# Nanobody variants against a DUF465 domain-containing protein

The target is a DUF465 domain-containing protein from Pseudomonadota.

Target sequence: MTSTHREDIQRRIIELEVEHRDLDSVIDMLTRDARSEDLQLRRLKKRKLQLKDHIALLKMQLVPDIPA

Starting nanobody, numbered sequentially along the chain: AVQLQASGGGFVQPGGSLRLSCAASGFLSGYAVMGWFRQAPGKEREFVSAILLALGTTYYADSVKGRFTISRDNSKNTVYLQMNSLRAEDTATYYCARGRPNRGIIVDLAGQYAVWGQGTQVTVSS

Here is the predicted structure of the unmutated complex.
Amino acid sequence: MTSTHREDIQRRIIELEVEHRDLDSVIDMLTRDARSEDLQLRRLKKRKLQLKDHIALLKMQLVPDIPA
Amino acid sequence: AVQLQASGGGFVQPGGSLRLSCAASGFLSGYAVMGWFRQAPGKEREFVSAILLALGTTYYADSVKGRFTISRDNSKNTVYLQMNSLRAEDTATYYCARGRPNRGIIVDLAGQYAVWGQGTQVTVSS
């Protein structure tokens, strides 16, 4: 893996972590709003899980390829 | 990092209209809060409007409600401020800014916004 490619993966992880944190904050705001829609909240929670999974997959690409 | 470019200012007569644009380049979270502020000479920077990009929720200062409309394009990379029924009191340099959603965010406080664009001048005069 080249240095530039690793840097691109690291940059993408940071961006997704920002989106995950922002989305978590949005979900928290909606949970406190008595007029929030249950379906919208469920879609956002699903999106949060998808972001978490994507971050994990990218982090696995940074693990050195060392035989066990 | 995100960089913001505000544009669309100009000279207009009272009762006229202008549309400001705030274009984002670089990374902009789809869940960011985008705000418009204005500052007249000798005055403190004043909140105008904000939008929570993901939800489309909008906020307005009382002084502009019913006259100004904040919106975004489909890509959420550009935010607009449609200014109608302009008054002399709307004369100011207008700034766009990016904040992050957080618990207890106060969208009308400039200190909540970490990234600011260059200002664009709006002058309302007969």

All structures and binding outcomes here come from computation, and none has been measured.

## CDR1 and accompanying changes in the other loops

Is G30Q+I105L likely to make the binder stickier than the starting design?

Prediction: Yes, likely stickier. In CDR1, Gln30 keeps the backbone hydrogen bond that glycine makes to target Glu19 and adds one through its side chain. Neither isoleucine nor leucine at CDR3 position 105 has a steady target contact. The added bond may explain the gain, though the changes are not tested separately. This variant becomes the template, the best design so far, on which further changes are made.

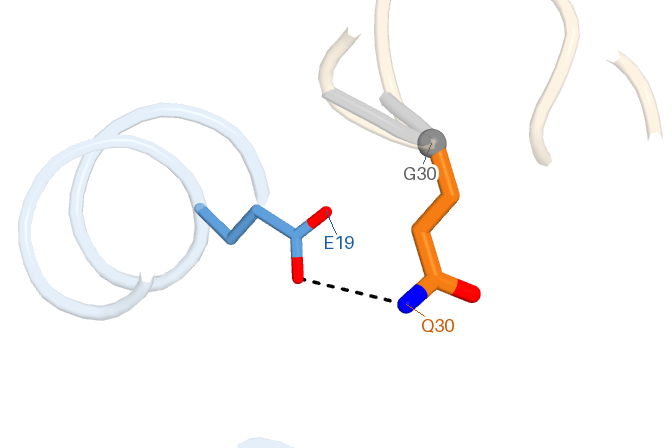
G30Q beside target Glu19, with the old side chain in gray, the new one in orange and the target in blue. These views use one predicted model apiece and draw its polar contacts as dashes; the discussion ignores those that don't recur across predictions.

By your best estimate, does L28Y+S29Y strengthen, weaken or preserve binding?

Prediction: Weakens it greatly, by this estimate. In the template, binder Ser29 hydrogen-bonds to target Asp22, while binder Leu28 only grazes target Glu19. With two tyrosines, the binder cannot be placed reliably. A bulky ring may not fit where serine's short hydroxyl reaches the acid.

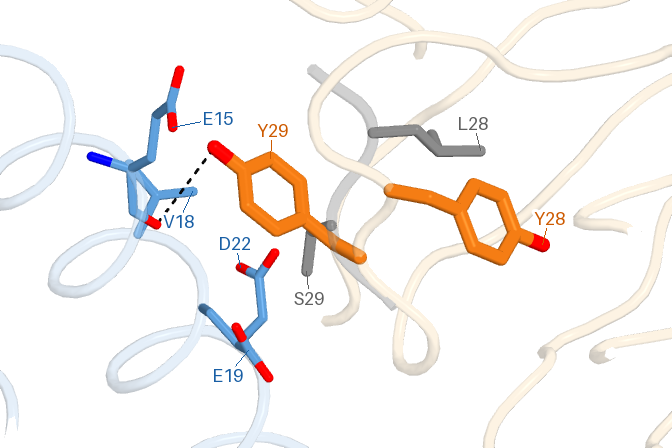
L28Y+S29Y near target Glu15, Val18, Glu19 and Asp22.

I need a binder at least as good as the template. Does S29G+L52I clear that bar?

Prediction: No, it falls far short. Glycine removes the hydroxyl that bonds to target Asp22, and isoleucine replaces a CDR2 leucine that just brushes target Met29. The variant's pose is uncertain, so blaming the missing bond is an inference.

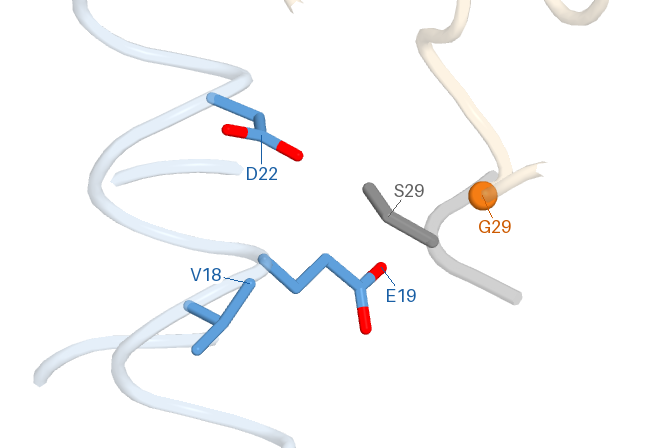
S29G near target Val18, Glu19 and Asp22.

Is Y31F better, worse or the same as the template for binding the target?

Prediction: About the same. Binder Tyr31 lies against target Glu19, Asp22 and Leu23. Phenylalanine keeps these contacts and reaches target Arg47, which also gains a hydrogen bond from binder Gln30. The ring seems to matter more than its hydroxyl here. The template keeps Tyr31.

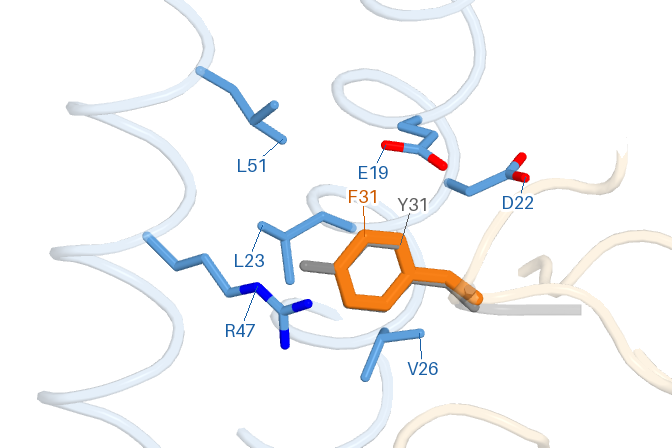
Y31F among target Glu19, Asp22, Leu23 and Arg47.

Is Y31R+L55Q likely to make the binder stickier?

Prediction: No, likely far less sticky. Arginine replaces the ring lying against target Leu23 and its neighbors, and glutamine replaces a CDR2 leucine resting on target Val26 and Leu30. No dependable pose emerges. Charged and polar groups are plausibly poor partners for these nonpolar side chains.

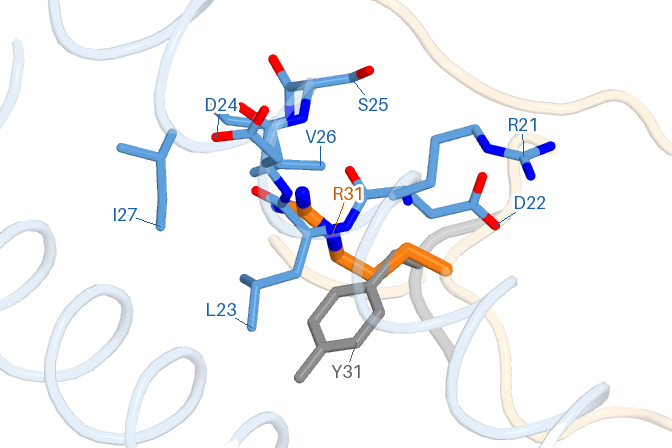
Y31R laid onto the template's pose, near target Asp22, Leu23 and Val26.

Would you estimate that F27R+L28R strengthens, weakens or preserves binding?

Prediction: Weakens it sharply, by this estimate. Binder Phe27 covers target Glu15, Val18 and Glu19, while binder Leu28 makes little contact. Arginines might seem suited to the glutamates, but the variant has no trustworthy placement. Losing the ring's cover over Val18 may outweigh any charge attraction.

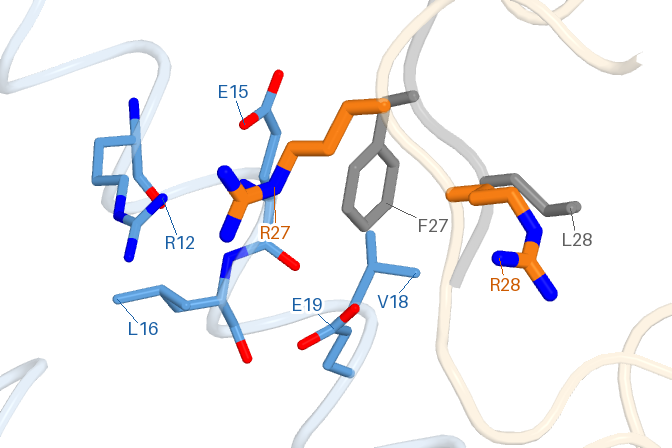
F27R+L28R laid onto the template's pose, near target Glu15, Val18 and Glu19.

Does S29G+R103L at least match the template?

Prediction: No, it falls far short. In CDR3, Leu103 removes a positive charge beside target Arg32 and nestles against target Asp28, Met29 and Arg32, which looks favorable. However, binder Gly29 loses the hydrogen bond to target Asp22, and binder Gln30 loses one to target Glu19. Both variants containing S29G fare badly, which points to the serine without isolating it.

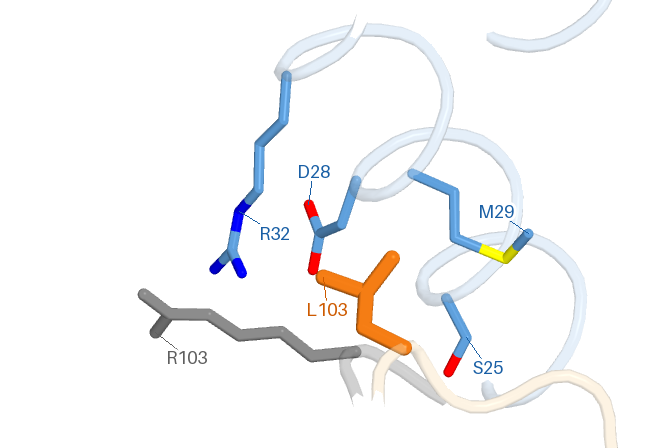
R103L near target Ser25, Asp28, Met29 and Arg32.

For binding, is Y31M+R100H better, worse or the same as the template?

Prediction: Much worse. Methionine replaces the CDR1 ring. Histidine replaces a CDR3 arginine that forms a salt bridge with target Asp22, although it also sits near the like charge of target Arg21. The variant's contacts cannot be read with confidence, and either loss could be responsible.

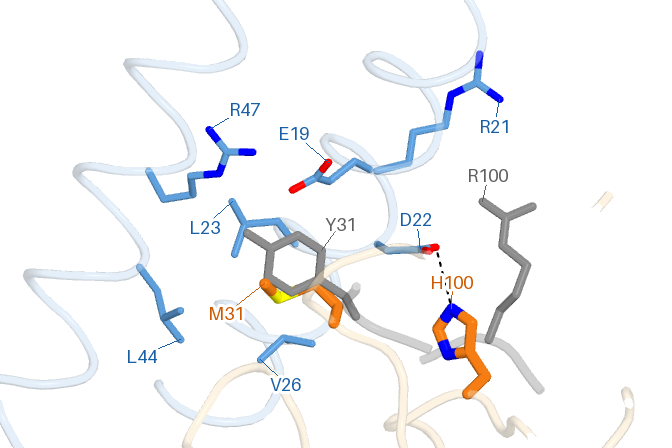
Y31M+R100H near target Glu19, Arg21, Asp22 and Leu23.

## CDR3 and the CDR2 side of the interface

Is G99A likely to make the binder stickier?

Prediction: Yes, likely stickier. Neither residue at this CDR3 position holds a steady target contact, yet the pose shifts. Binder Ser29 settles against target Glu19 and Asp22, and binder Leu52 against target Met29. Binder Gln30 gives up its backbone bond to target Glu19, and binder Leu55 leaves target Val26 and Leu30. Alanine restricts the backbone more than glycine, so it may act by shaping the loop. G99A joins the template.

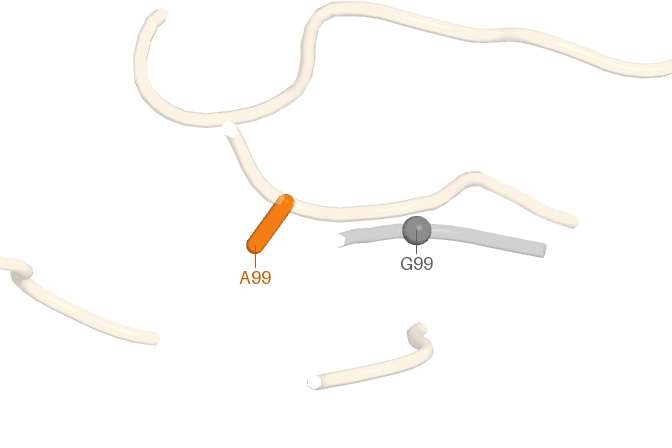
G99A, with no target residue close enough to be drawn.

What is your estimate for L55F: stronger, weaker or preserved binding?

Prediction: Weaker, by this estimate. In the shifted pose, binder Leu55 touches target Gln40 and Leu44. Phenylalanine retains only Leu44, and binder Tyr59 loses its hydrogen bond to target Asp33. Both side chains are hydrophobic, so shape is the likelier problem.

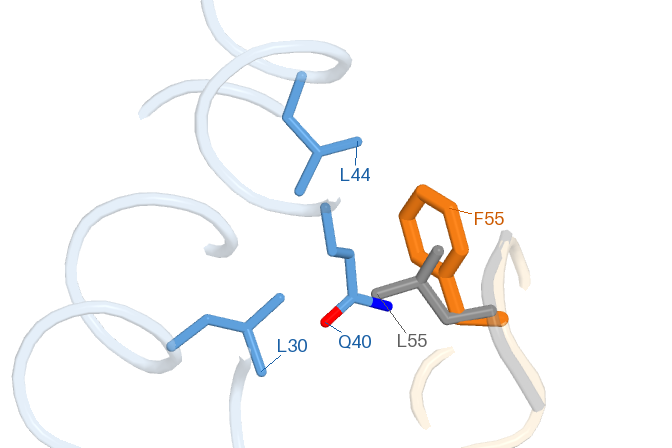
L55F near target Leu30, Gln40 and Leu44.

With the template as the bar, does L52I+N102G clear it?

Prediction: Yes, and surpasses it. Binder position 52 trades target Met29 and Leu30 for target Val26. Binder Gly102 keeps the backbone hydrogen bond to target Ser25 and adds a backbone-to-backbone bond with target Arg21, perhaps because glycine lets the loop turn closer.

Binder Val33 and Leu105 gain contacts with target Met29 and Ser25, respectively, while some CDR1 packing and the bond from binder Tyr59 to target Asp33 disappear. Neither change can be credited alone, and both enter the template.

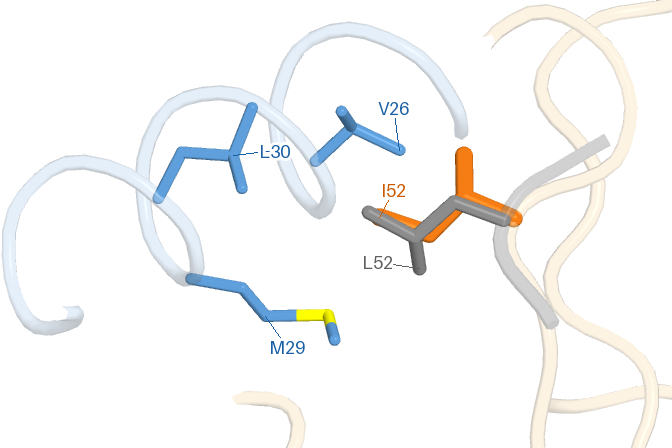
L52I near target Val26, Met29 and Leu30.

## Side chains across the three loops

Is Y31F+A114D a better, worse or equal binder compared with the template?

Prediction: Worse. Binder Phe31 keeps tyrosine's contacts, and CDR3 position 114 has no steady target contact either way. Elsewhere, target Asp22 loses a salt bridge with binder Arg98 and contact with binder Pro101, and binder Val33 leaves target Met29. Since Y31F is neutral on an earlier template, the new acid may be disturbing CDR3, but the hydroxyl could also matter more in this pose.

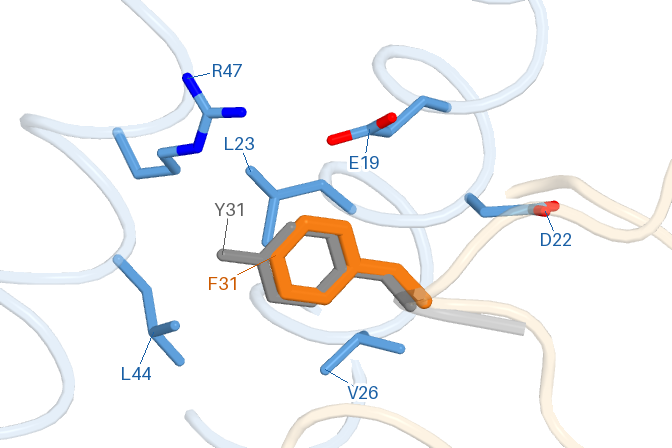
Y31F among target Glu19, Asp22, Leu23 and Arg47.

Is Y31N+L55G likely to give a stickier binder?

Prediction: No, likely much less sticky. Binder Asn31 hydrogen-bonds to the backbone of target Glu19 and still touches target Asp22 and Leu23, but no longer reaches target Arg47. Binder Gly55 loses target Leu44 and only skims target Gln40. New contacts elsewhere, including with target Leu30, apparently cannot make up for shrinking both side chains.

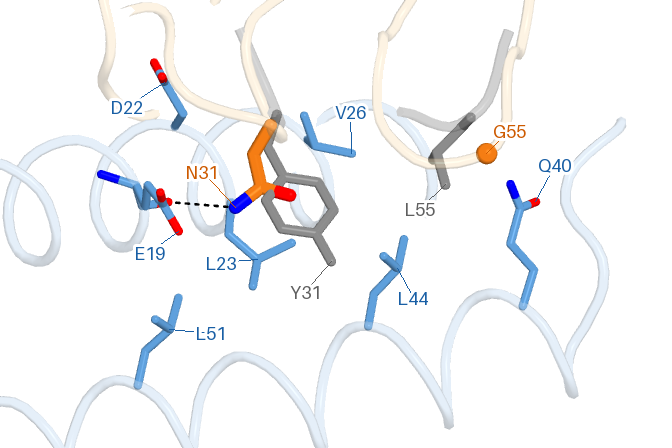
Y31N+L55G near target Glu19, Asp22, Leu23, Gln40 and Leu44.

By your best estimate, does Y59F strengthen, weaken or preserve binding?

Prediction: Roughly preserves it, by this estimate. In CDR2, Tyr59 rests on target Met29, whereas phenylalanine makes only glancing contact with target Asp33 and Arg35. Binder Val33 also leaves Met29. These contacts appear dispensable here, and the template keeps Tyr59.

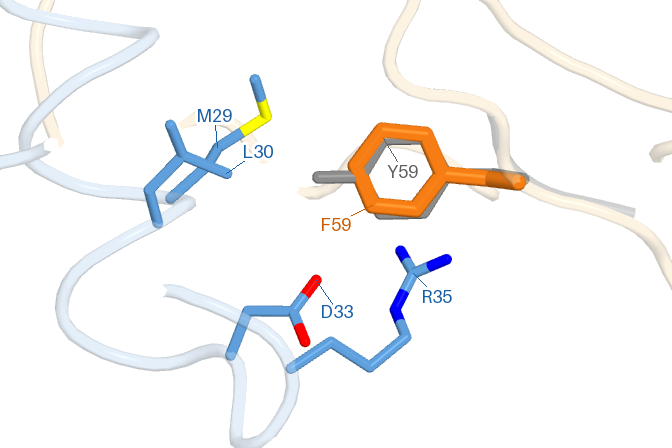
Y59F near target Met29, Leu30, Asp33 and Arg35.

I want to equal or beat the template. Does I52F+G102W manage that?

Prediction: No, it falls far short. Binder Phe52 adds target Leu30 to its contact with target Val26. Binder Trp102 keeps the bond to target Ser25 but loses the one to target Arg21. Binder Val33 and Tyr59 leave target Met29, and binder Leu55 leaves target Leu44. The added bulk may push neighboring residues off the surface.

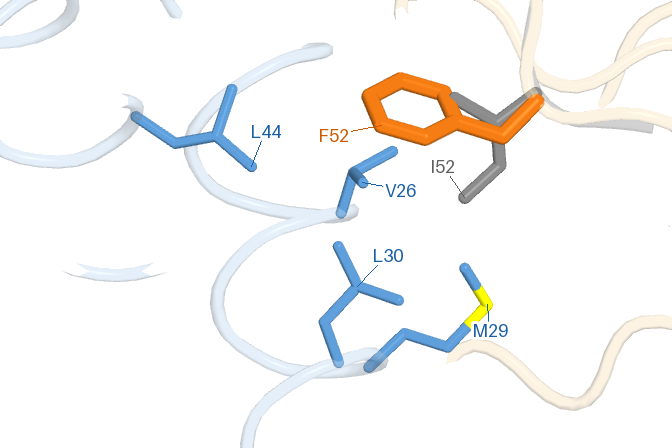
I52F near target Val26, Met29, Leu30 and Leu44.

Does A32K bind better than, worse than or the same as the template?

Prediction: Much worse. In CDR1, Ala32 hardly reaches target Asp22, while lysine forms a salt bridge with it. But binder Arg100 now sits near the like charge of target Arg21, and binder Gln30, Val33 and Thr58 each lose a target contact. The long side chain seems to disrupt more than its salt bridge repays.

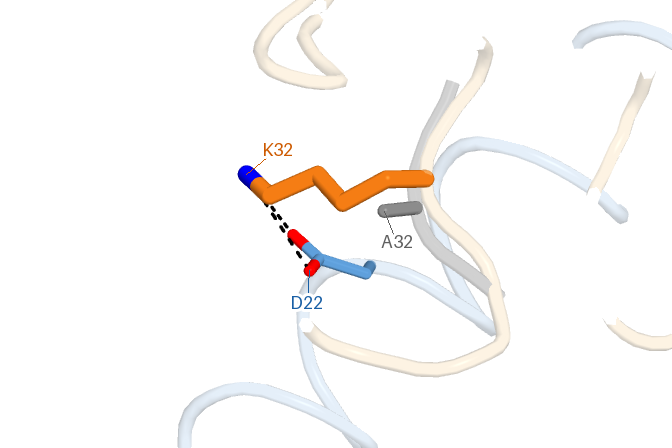
A32K beside target Asp22.

Is D108S+A110S likely to make the binder stickier?

Prediction: No, likely about unchanged. Neither CDR3 position engages the target steadily, before or after, which may be why serines are tolerated. Binder Gly102 loses its backbone bond to target Arg21, suggesting that this bond is not essential. The template stays as it is.

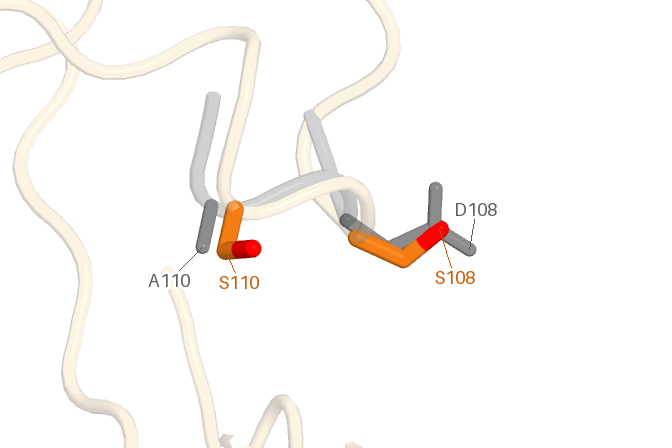
D108S+A110S, with no target residue close enough to be drawn.

Would you expect I52W+T58Q to strengthen, weaken or preserve binding?

Prediction: Weakens it greatly, by this estimate. Binder Trp52 reaches target Met29 as well as Val26, but binder Gln58 loses threonine's backbone hydrogen bond to target Arg35. Binder Val33, Leu55 and Tyr59 lose the same contacts as in the Phe52 variant. This suggests that a large ring at position 52 crowds its neighbors, though neither ring is tested alone.

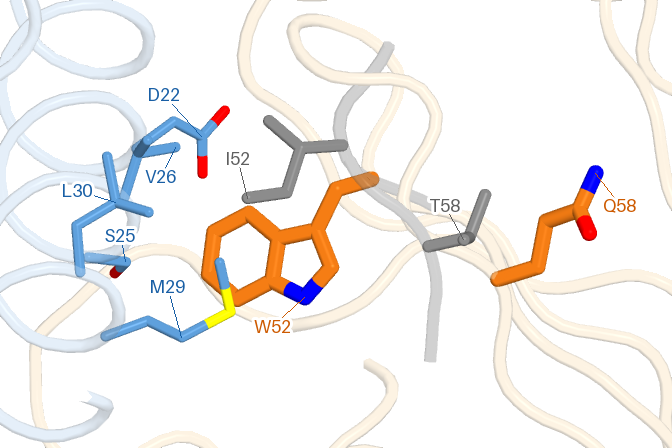
I52W+T58Q near target Asp22, Ser25, Val26 and Met29.

## The whole interface

The best design overall combines G30Q+L52I+G99A+N102G+I105L. It is predicted to bind far better than the starting design, and its interface is modelled with confidence.

Final sequence: AVQLQASGGGFVQPGGSLRLSCAASGFLSQYAVMGWFRQAPGKEREFVSAIILALGTTYYADSVKGRFTISRDNSKNTVYLQMNSLRAEDTATYYCARARPGRGLIVDLAGQYAVWGQGTQVTVSS

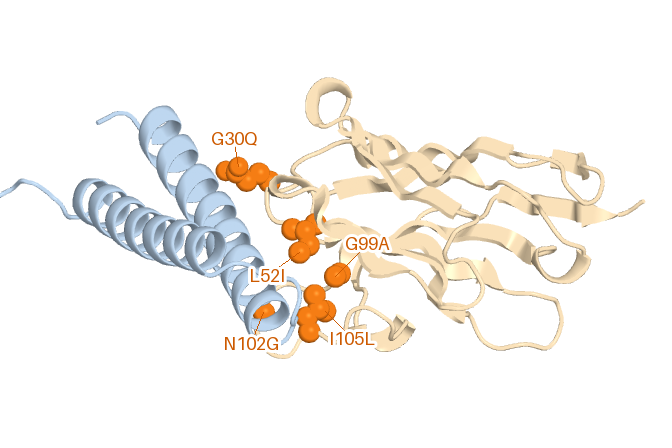
The final complex, with the target in pale blue, the binder in pale orange and side chains that differ from the start as orange spheres.

The predictions favor a CDR1 that pairs rings with hydrogen-bond donors along the target's helix. Binder Phe27 covers target Glu15 and Val18, and Tyr31 covers the target surface around Leu23. Between them, the small Ser29 bonds to target Asp22 and the longer Gln30 to target Glu19.

In CDR2, they favor medium-sized aliphatic side chains, with Ile52 on target Val26 and Leu55 on target Leu44. The favored CDR3 has alanine at 99 and glycine at 102. Its Arg98 forms a salt bridge with target Asp22, its Arg103 pairs with target Asp24 and Asp28, and its Leu105 and Val107 lie against target Met29.

Binder positions 59, 108 and 110 tolerate the modest changes tried. The predictions disfavor lysine at 32 and phenylalanine at 55. On the evidence of paired changes, they also favor keeping Ser29 and the rings at 27 and 31, and avoiding large aromatics at 52 and 102, glutamine or glycine at 55, and possibly an acid at 114.